Substitutions in a minibinder against a bacterial N-acetyltransferase

The target is bacterial 2,3,4,5-tetrahydropyridine-2,6-dicarboxylate N-acetyltransferase.

Target sequence: MKAKLDKTNPKGVHIGAGTYIAFGSVILTHDMCRAIHKDVKIGENCFIGGNSIIMPGVTLGDSCIVAAGAVVTKDVSSGTIVAGNPAVVIRENIKTKALGILINE

Starting binder sequence: SRYMRKQKLMDLALEVLISLQIEEEVVISDEESKEFLDEMDDFIEEIVDEGSEEELEKKVAKKAEEIFERLKAEVKARKANN

Backbone model:
């Protein structure tokens, strides 16, 4: 795992089996504006693209792809690809195996 | 570190593969994914000690695209035989 985790709440990051987190990604679990911790949950078989940011309190389902450089500010349903800043849905109803590699439906 | 450089290059290879799969709507088998990963790992090990980071990234991206094109042809051939 090469992502930088929020050092103030490392227990607040939950990552499912088979999920790949690319280098330079940042997973935040501390809402600095409110000085509180919000857990981030990421499901199984996701791909979290390089230099992306996952904001505090976000839940990603299973088989999600976060494109490189995306800033995820809202929950992402299972089987969804998001991209951009702020991240938006660009595709739904995908299936992946480990590392987020796309497979047959 | 050398370990970190290799991991960054493998990250890039995966990003290229997944991006191409999305763009071209290609899915691959478990065996084909292992082929991609094994070939990229071997290639990265071969080149990691030579050149600038930018040069290595270009080589890795190009290699990942080449392997993807081969795998895409294999997928197409497999579907044609069913």
């Amino acid at each position: 795992m090469k992502a930088k985790l929020d050092k103030t709440n490392p227990k607040g990051v939950h990552i499912g089996a088979g999920t790949y987190i690319a280098f330079g990604s940042v997973i935040l679990t501390h809402d600095m504006c409110r000085a509180i911790h919000k857990d981030v949950k990421i499901g199984e078989n996701c791909f979290i693209g390089g230099n992306s940011i996952i904001m505090p309190g976000v839940t990603l389902g299973d088989s999600c792809i976060v494109a490189a450089g995306a800033v995820v500010t809202k929950d992402v349903s299972s089987g969804t690809i998001v991209a951009g800043n702020p991240a938006v849905v660009i595709r739904e109803n995908i299936k992946t195996k480990a590392l987020g590699i796309l497979i047959n439906e | 570190s050398r370990y970190m450089r290799k991991q960054k290059l493998m990250d890039l290879a995966l990003e290229v593969l997944i991006s191409l799969q999305i763009e071209e709507e290609v899915v691959i088998s478990d065996e084909e994914s292992k082929e991609f990963l094994d070939e990229m790992d071997d290639f990265i090990e071969e080149i990691v000690d030579e050149g600038s980071e930018e040069e290595l990234e270009k080589k890795v991206a190009k290699k990942a695209e080449e392997i993807f094109e081969r795998l895409k042809a294999e997928v197409k051939a497999r579907k044609a035989n069913n």

Every structure and outcome here is a computed view of the interface, not a laboratory measurement.

1. Imagine the starting binder with isoleucine 28 to leucine and aspartate 42 to glutamate. How does its affinity compare? Prediction: roughly unchanged, so the start remains the running best. In the binder's loop, Ile28 rests on target Ile101, whereas Leu28 only grazes target Leu102. Binder Leu14 gains target Phe47, perhaps offsetting other contacts lost with target Ile101 and Leu102. Position 42, in helix 2, makes no lasting contact either way.

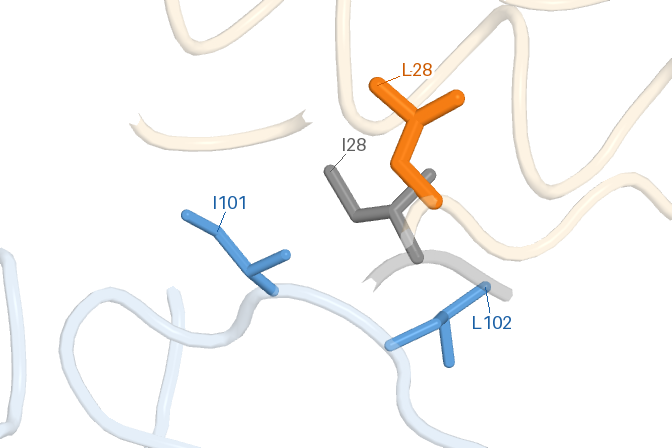
Isoleucine 28 to leucine near target Ile101 and Leu102, with the old side chain gray, the new one orange and target residues blue. In every panel, a dashed line is a polar contact in that particular model; the text goes by what most predictions agree on, which may be fewer bonds.

2. What is the binding outcome of glutamate 15 to tyrosine with leucine 17 to tyrosine? Prediction: a reduction. In binder helix 1, Glu15 lies against target Phe47 and hydrogen-bonds to the target's Gly50 backbone, while Leu17 meets target Ile101. The variant cannot be placed reliably. Two large rings may crowd this face of the helix.

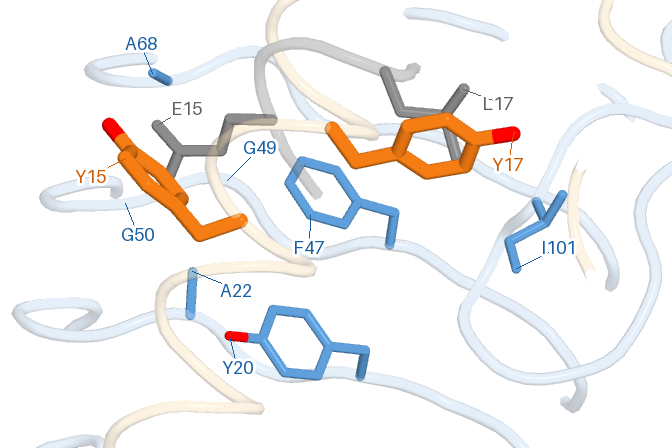
Glutamate 15 and leucine 17 to tyrosine, near target Phe47, Gly50 and Ile101.

3. Does glutamate 15 to glutamine with valine 27 to glutamate weaken or strengthen the binder's grip? Prediction: it strengthens it, giving a new running best. Binder Gln15 keeps target Phe47 and Gly50 and adds Ala22, while loop residue Glu27 covers target Leu102, Ile103 and Asn104 as valine does. Binder Asp11 gains packing with target Phe23, though hydrogen bonds to target Tyr20 and Lys97 disappear. A neutral amide may be easier to bury than a carboxylate at 15, but neither substitution is tested alone.

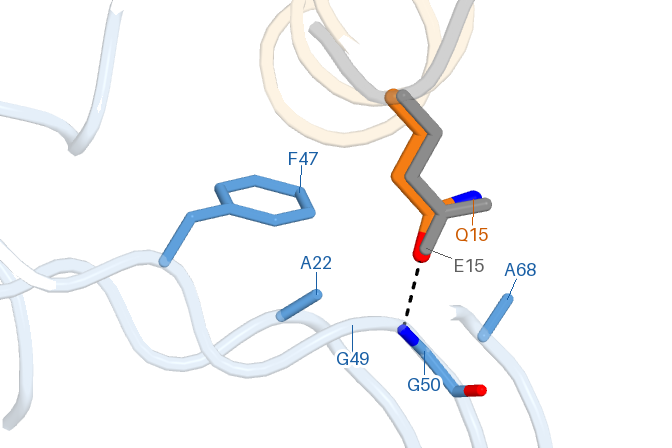
Glutamate 15 to glutamine, near target Ala22, Phe47 and Gly50.

4. Does isoleucine 22 to leucine with glutamate 27 to serine improve binding? Prediction: no, it makes binding worse. Binder Ile22, in helix 1, touches target Ile81 and bonds through its backbone to target Arg91, while Glu27 lies along target residues 102 to 104. No dependable arrangement emerges for the variant. Altered branching at 22 or the shorter side chain at 27 could cost packing.

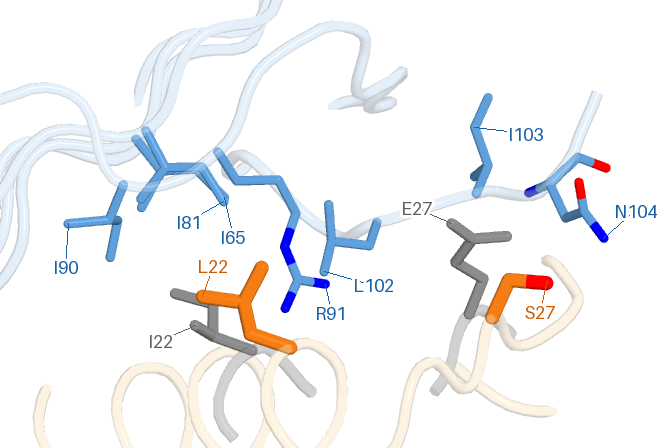
Isoleucine 22 to leucine and glutamate 27 to serine, near target Ile81, Arg91 and Leu102 to Asn104.

5. Would leucine 14 to proline disrupt binding? Prediction: yes, severely. Binder Leu14 reaches from helix 1 into target Tyr20, Leu99 and Ile101, and with proline the binder's position becomes uncertain. Proline offers less nonpolar reach and lacks the backbone NH that a helix uses, so it probably harms both packing and fold.

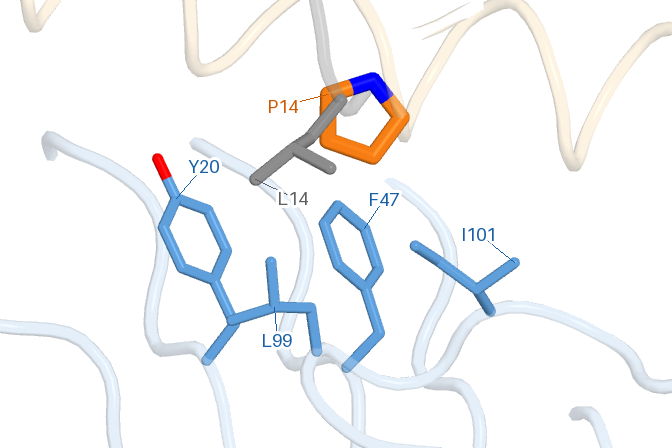
Leucine 14 to proline, near target Tyr20, Phe47, Leu99 and Ile101.

6. Suppose the running best takes isoleucine 28 to valine and arginine 78 to glutamate. How does its affinity compare? Prediction: higher, and both are carried forward. Binder Val28 gives up packing on target Ile101 but keeps a backbone-to-backbone hydrogen bond with target Leu102 and adds another with Asn104. Binder Asp11 regains its bond to target Tyr20, and Leu37 reaches target Ile101. The smaller side chain may let the backbones pair more closely, although position 78 in helix 3 could contribute despite having no steady contact.

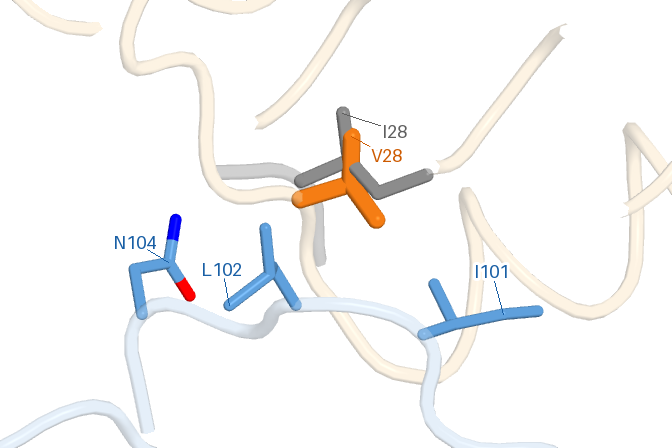
Isoleucine 28 to valine, near target Ile101, Leu102 and Asn104.

7. What happens to binding with isoleucine 18 to leucine and glutamate 27 to aspartate? Prediction: a reduction. In binder helix 1, Leu18 retains target Phe47 and Ile101 but loses Ile65. Binder Asp27 gains a salt bridge to target Arg91, yet Asp11, Ile22 and Asp30 lose polar links to target Tyr20, Arg91 and Lys97, respectively. One new charge pair apparently fails to repay these losses.

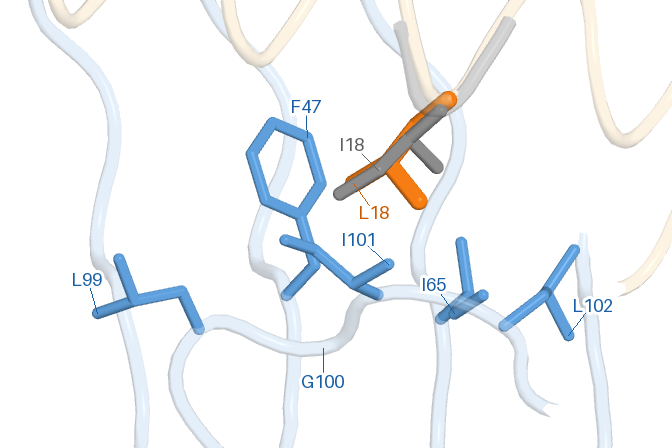
Isoleucine 18 to leucine, near target Phe47, Ile65 and Ile101.

8. Does serine 29 to tyrosine loosen or tighten the grip? Prediction: it loosens it. In the binder's loop, Ser29 only brushes target Asn104, whereas Tyr29 settles against it. Binder Asp11 loses its hydrogen bond to target Tyr20, but that also happens in step 3, so the contacts do not clearly explain the decline.

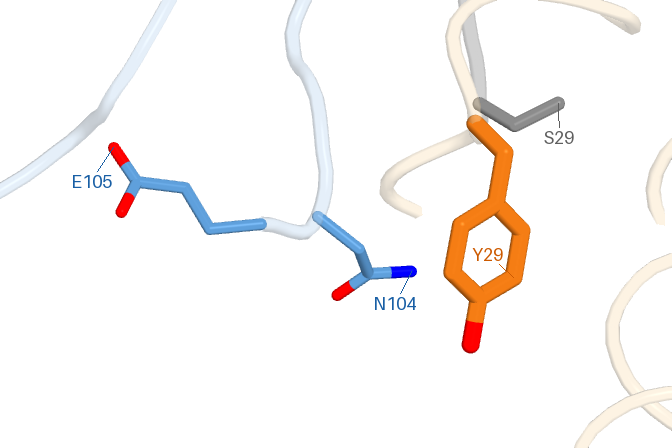
Serine 29 to tyrosine, near target Asn104 and Glu105.

9. Does leucine 14 to lysine improve binding? Prediction: no, it makes binding far worse. Binder Leu14 is surrounded by target Tyr20, Phe47, Leu99 and Ile101, and the lysine variant finds no convincing fit. Lysine suits helices, so the likely problem is a charge entering a nonpolar patch.

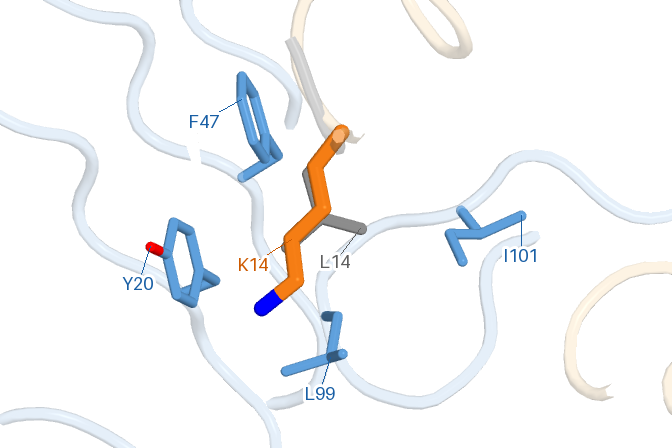
Leucine 14 to lysine, near target Tyr20, Phe47, Leu99 and Ile101.

10. Would valine 26 to isoleucine with valine 28 to tryptophan disrupt binding? Prediction: yes, badly. Binder Val26 hardly meets target Leu102, but Val28 pairs its backbone with target Leu102 and Asn104. The variant's placement is unresolved. A bulky indole could prevent that pairing, though its effect cannot be separated from the other loop substitution.

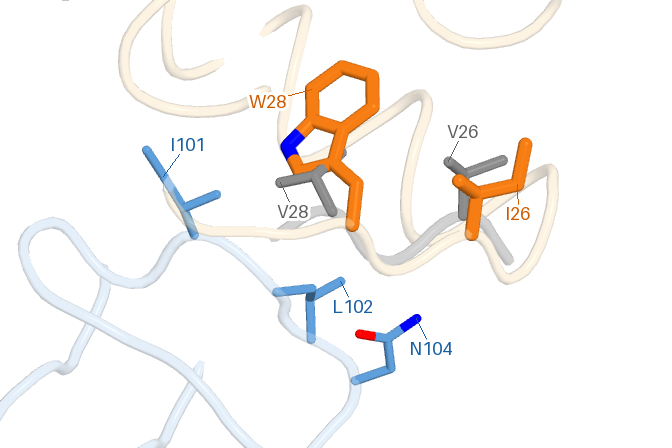
Valine 26 to isoleucine and valine 28 to tryptophan, near target Ile101, Leu102 and Asn104.

11. Picture the running best with glutamine 15 to arginine and aspartate 30 to proline. How does its affinity compare? Prediction: much lower. Binder Gln15 fits against target Phe47 and Gly50, and Asp30, at the start of helix 2, forms a salt bridge with target Lys97. The new contacts are uncertain. Arginine may be too long for its site, or proline may distort the neighboring loop.

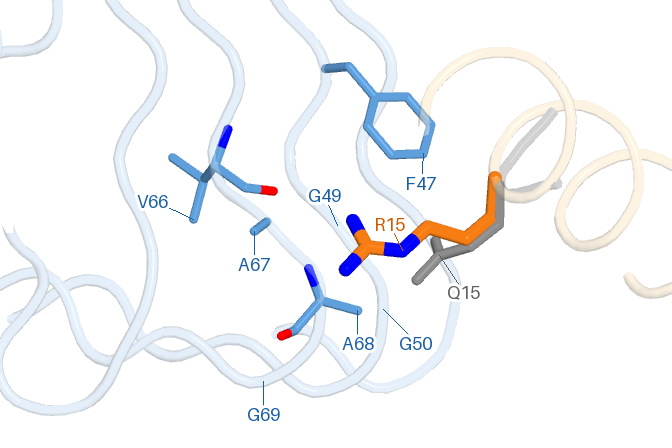
Glutamine 15 to arginine, laid onto the earlier design's pose near target Phe47, Gly50 and Ala68.

12. What is the binding outcome of glutamine 21 to methionine with aspartate 30 to tyrosine? Prediction: a large reduction. Binder Gln21, in helix 1, rests on target Leu102 and hydrogen-bonds to its backbone. Methionine lacks that amide, and tyrosine lacks the charge that pairs with target Lys97. With no trustworthy structure for the variant, the blame cannot be divided.

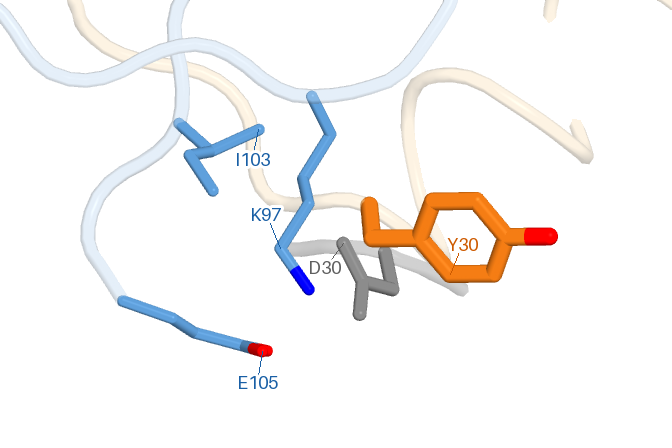
Aspartate 30 to tyrosine, laid onto the earlier design's pose near target Lys97, Ile103 and Glu105.

13. Does glutamine 7 to histidine with leucine 14 to aspartate weaken or strengthen the grip? Prediction: it weakens it greatly. Binder Gln7, in helix 1, merely skims target Tyr20, while Leu14 occupies the nonpolar patch. The variant has no well-defined bound position. Given steps 5 and 9, losing the leucine is the likelier cause.

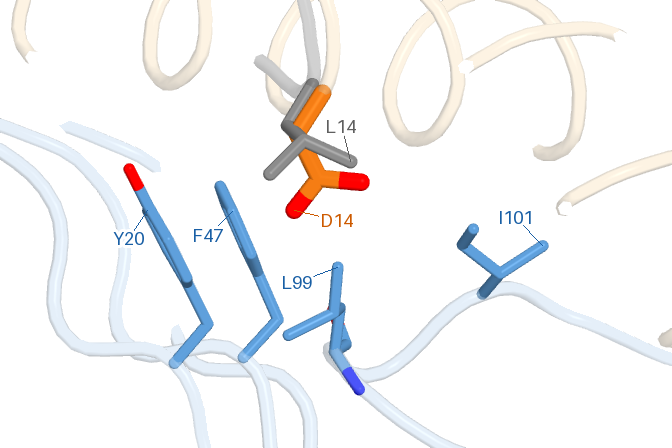
Leucine 14 to aspartate, laid onto the earlier design's pose near target Tyr20, Phe47, Leu99 and Ile101.

14. Does aspartate 30 to serine improve binding? Prediction: yes, and this becomes the running best. The binder trades its salt bridge with target Lys97 for a hydrogen bond from the Ser30 backbone to target Glu105. Removing a negative charge plausibly eases the approach to that acidic residue. The lost bridge alone is therefore unlikely to explain steps 11 and 12.

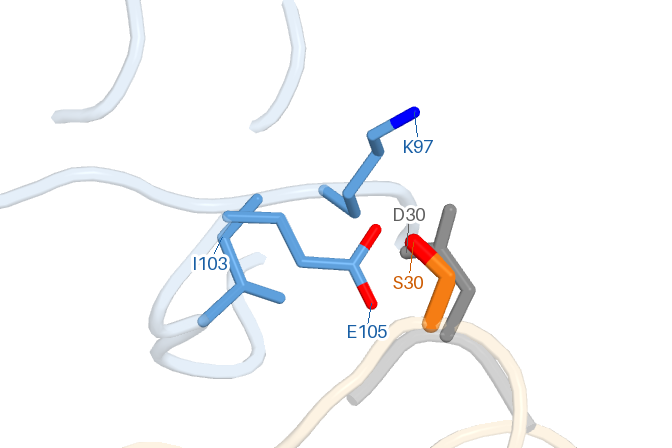
Aspartate 30 to serine, near target Lys97, Ile103 and Glu105.

15. Would glutamate 27 to threonine with valine 28 to isoleucine disrupt binding? Prediction: yes, sharply. Binder Thr27 preserves the packing at its position and Ile28 recovers target Ile101, but both lose backbone hydrogen bonds to target Asn104. This mirrors step 6 and suggests that backbone pairing matters more here than extra nonpolar contact.

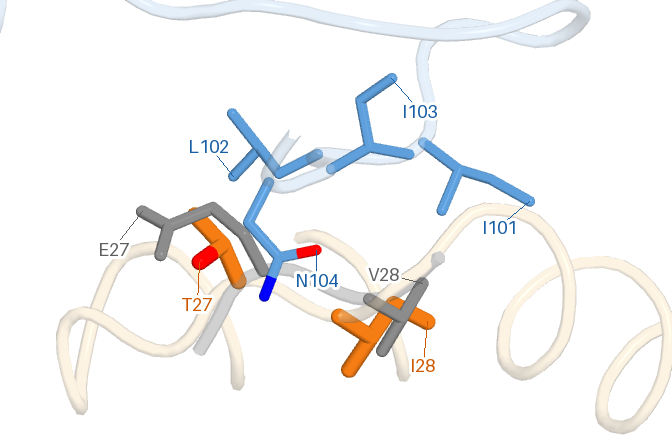
Glutamate 27 to threonine and valine 28 to isoleucine, near target Ile101 to Asn104.

16. Imagine a binder differing from the running best only by glutamine 21 to asparagine and serine 30 to arginine. How does its affinity compare? Prediction: much lower. Binder Gln21 and Ser30 hydrogen-bond to target Leu102 and Glu105, respectively, and their replacements cannot be located with confidence. Asparagine may be too short to reach the target backbone, and arginine too bulky at 30.

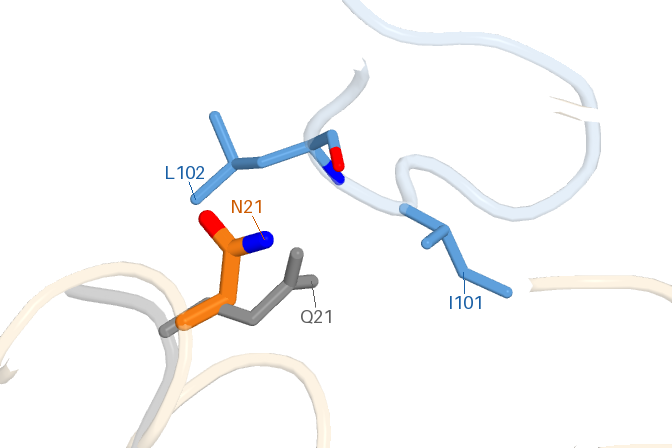
Glutamine 21 to asparagine, laid onto the earlier design's pose near target Ile101 and Leu102.

17. What happens to binding with leucine 17 to tyrosine and glutamate 25 to histidine? Prediction: a large reduction. Binder Tyr17 still meets target Ile101, and loop residue His25 turns a glancing contact with target Arg91 into packing and a hydrogen bond. These contacts do not explain the drop. Tyr17 also appears in step 2, making it a suspect, though it is never tested alone.

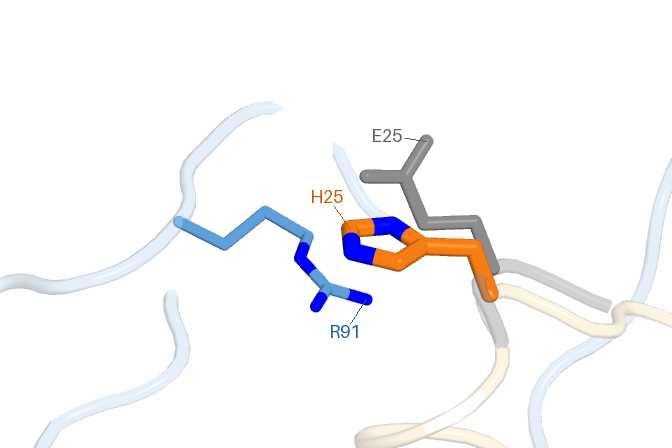
Glutamate 25 to histidine, near target Arg91.

18. Does serine 33 to alanine with lysine 34 to aspartate loosen or tighten the grip? Prediction: it tightens it, and both join the running best. In binder helix 2, Ala33 keeps the contact with target Ile101. Binder Lys34 has no steady partner, whereas Asp34 forms a salt bridge with target Lys97. The charge reversal and alanine's preference for helices may both help.

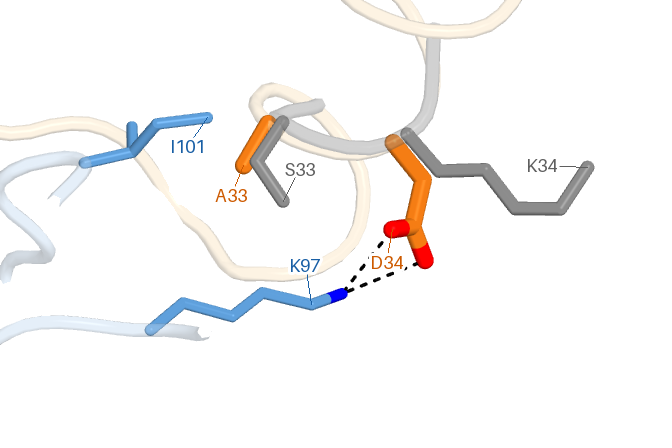
Serine 33 to alanine and lysine 34 to aspartate, near target Lys97 and Ile101.

19. Does glutamine 7 to alanine improve binding? Prediction: yes, and the substitution is kept. Binder Gln7 lightly brushes target Lys2, Tyr20 and Phe23, while Ala7 brushes only Phe23, and binder Ile18 loses contact with target Gly100. The contacts offer no clear reason for the gain, though alanine may steady helix 1.

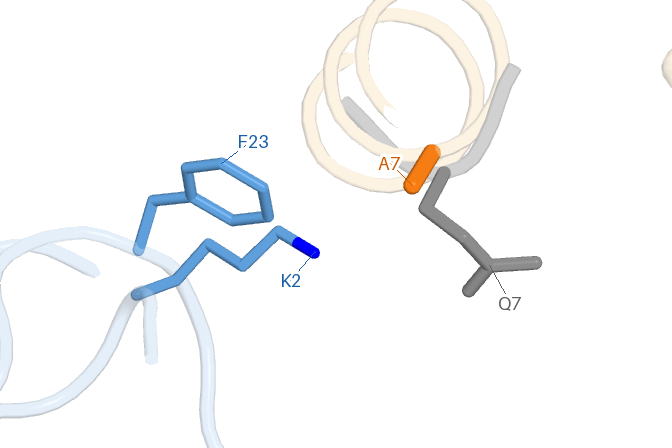
Glutamine 7 to alanine, near target Lys2 and Phe23.

The overall best design combines the substitutions of steps 3, 6, 14, 18 and 19. It has a confidently modelled interface and is predicted to bind far better than the start.

Final binder sequence: SRYMRKAKLMDLALQVLISLQIEEEVEVSSEEADEFLDEMDDFIEEIVDEGSEEELEKKVAKKAEEIFERLKAEVKAEKANN

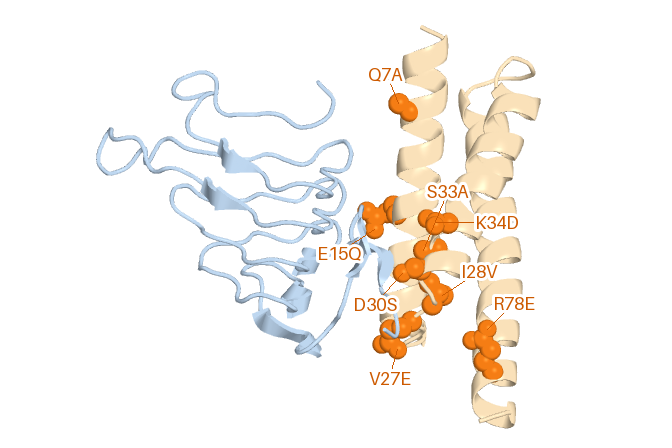
The final complex, with the target pale blue, the binder pale orange and side chains that differ from the start as orange spheres.

The predictions favor a binder whose first helix presents aliphatic side chains: Leu14 against target Tyr20, Leu99 and Ile101, Leu17 against target Ile101, Ile18 against target Phe47 and Ile65, and Ile22 against target Ile81. Around them, binder Asp11, Gln15 and Gln21 supply polar groups that reach the target backbone at Phe23, Gly50 and Leu102, and a small alanine suits peripheral position 7.

Beyond that helix, they favor binder Glu27 and Val28 with their backbones bonded along target Leu102 to Asn104, followed by a small, neutral Ser30 beside target Glu105. In helix 2, nonpolar Ala33 and Leu37 cover target Ile101, and an acid at 34 meets target Lys97. They argue most directly against charge or proline at binder position 14 and tyrosine at 29. On the weaker evidence of paired substitutions, they also discourage bulky side chains at 15, 17, 28 and 30, and replacing Ile18, Gln21, Ile22 or Glu27, even with close relatives.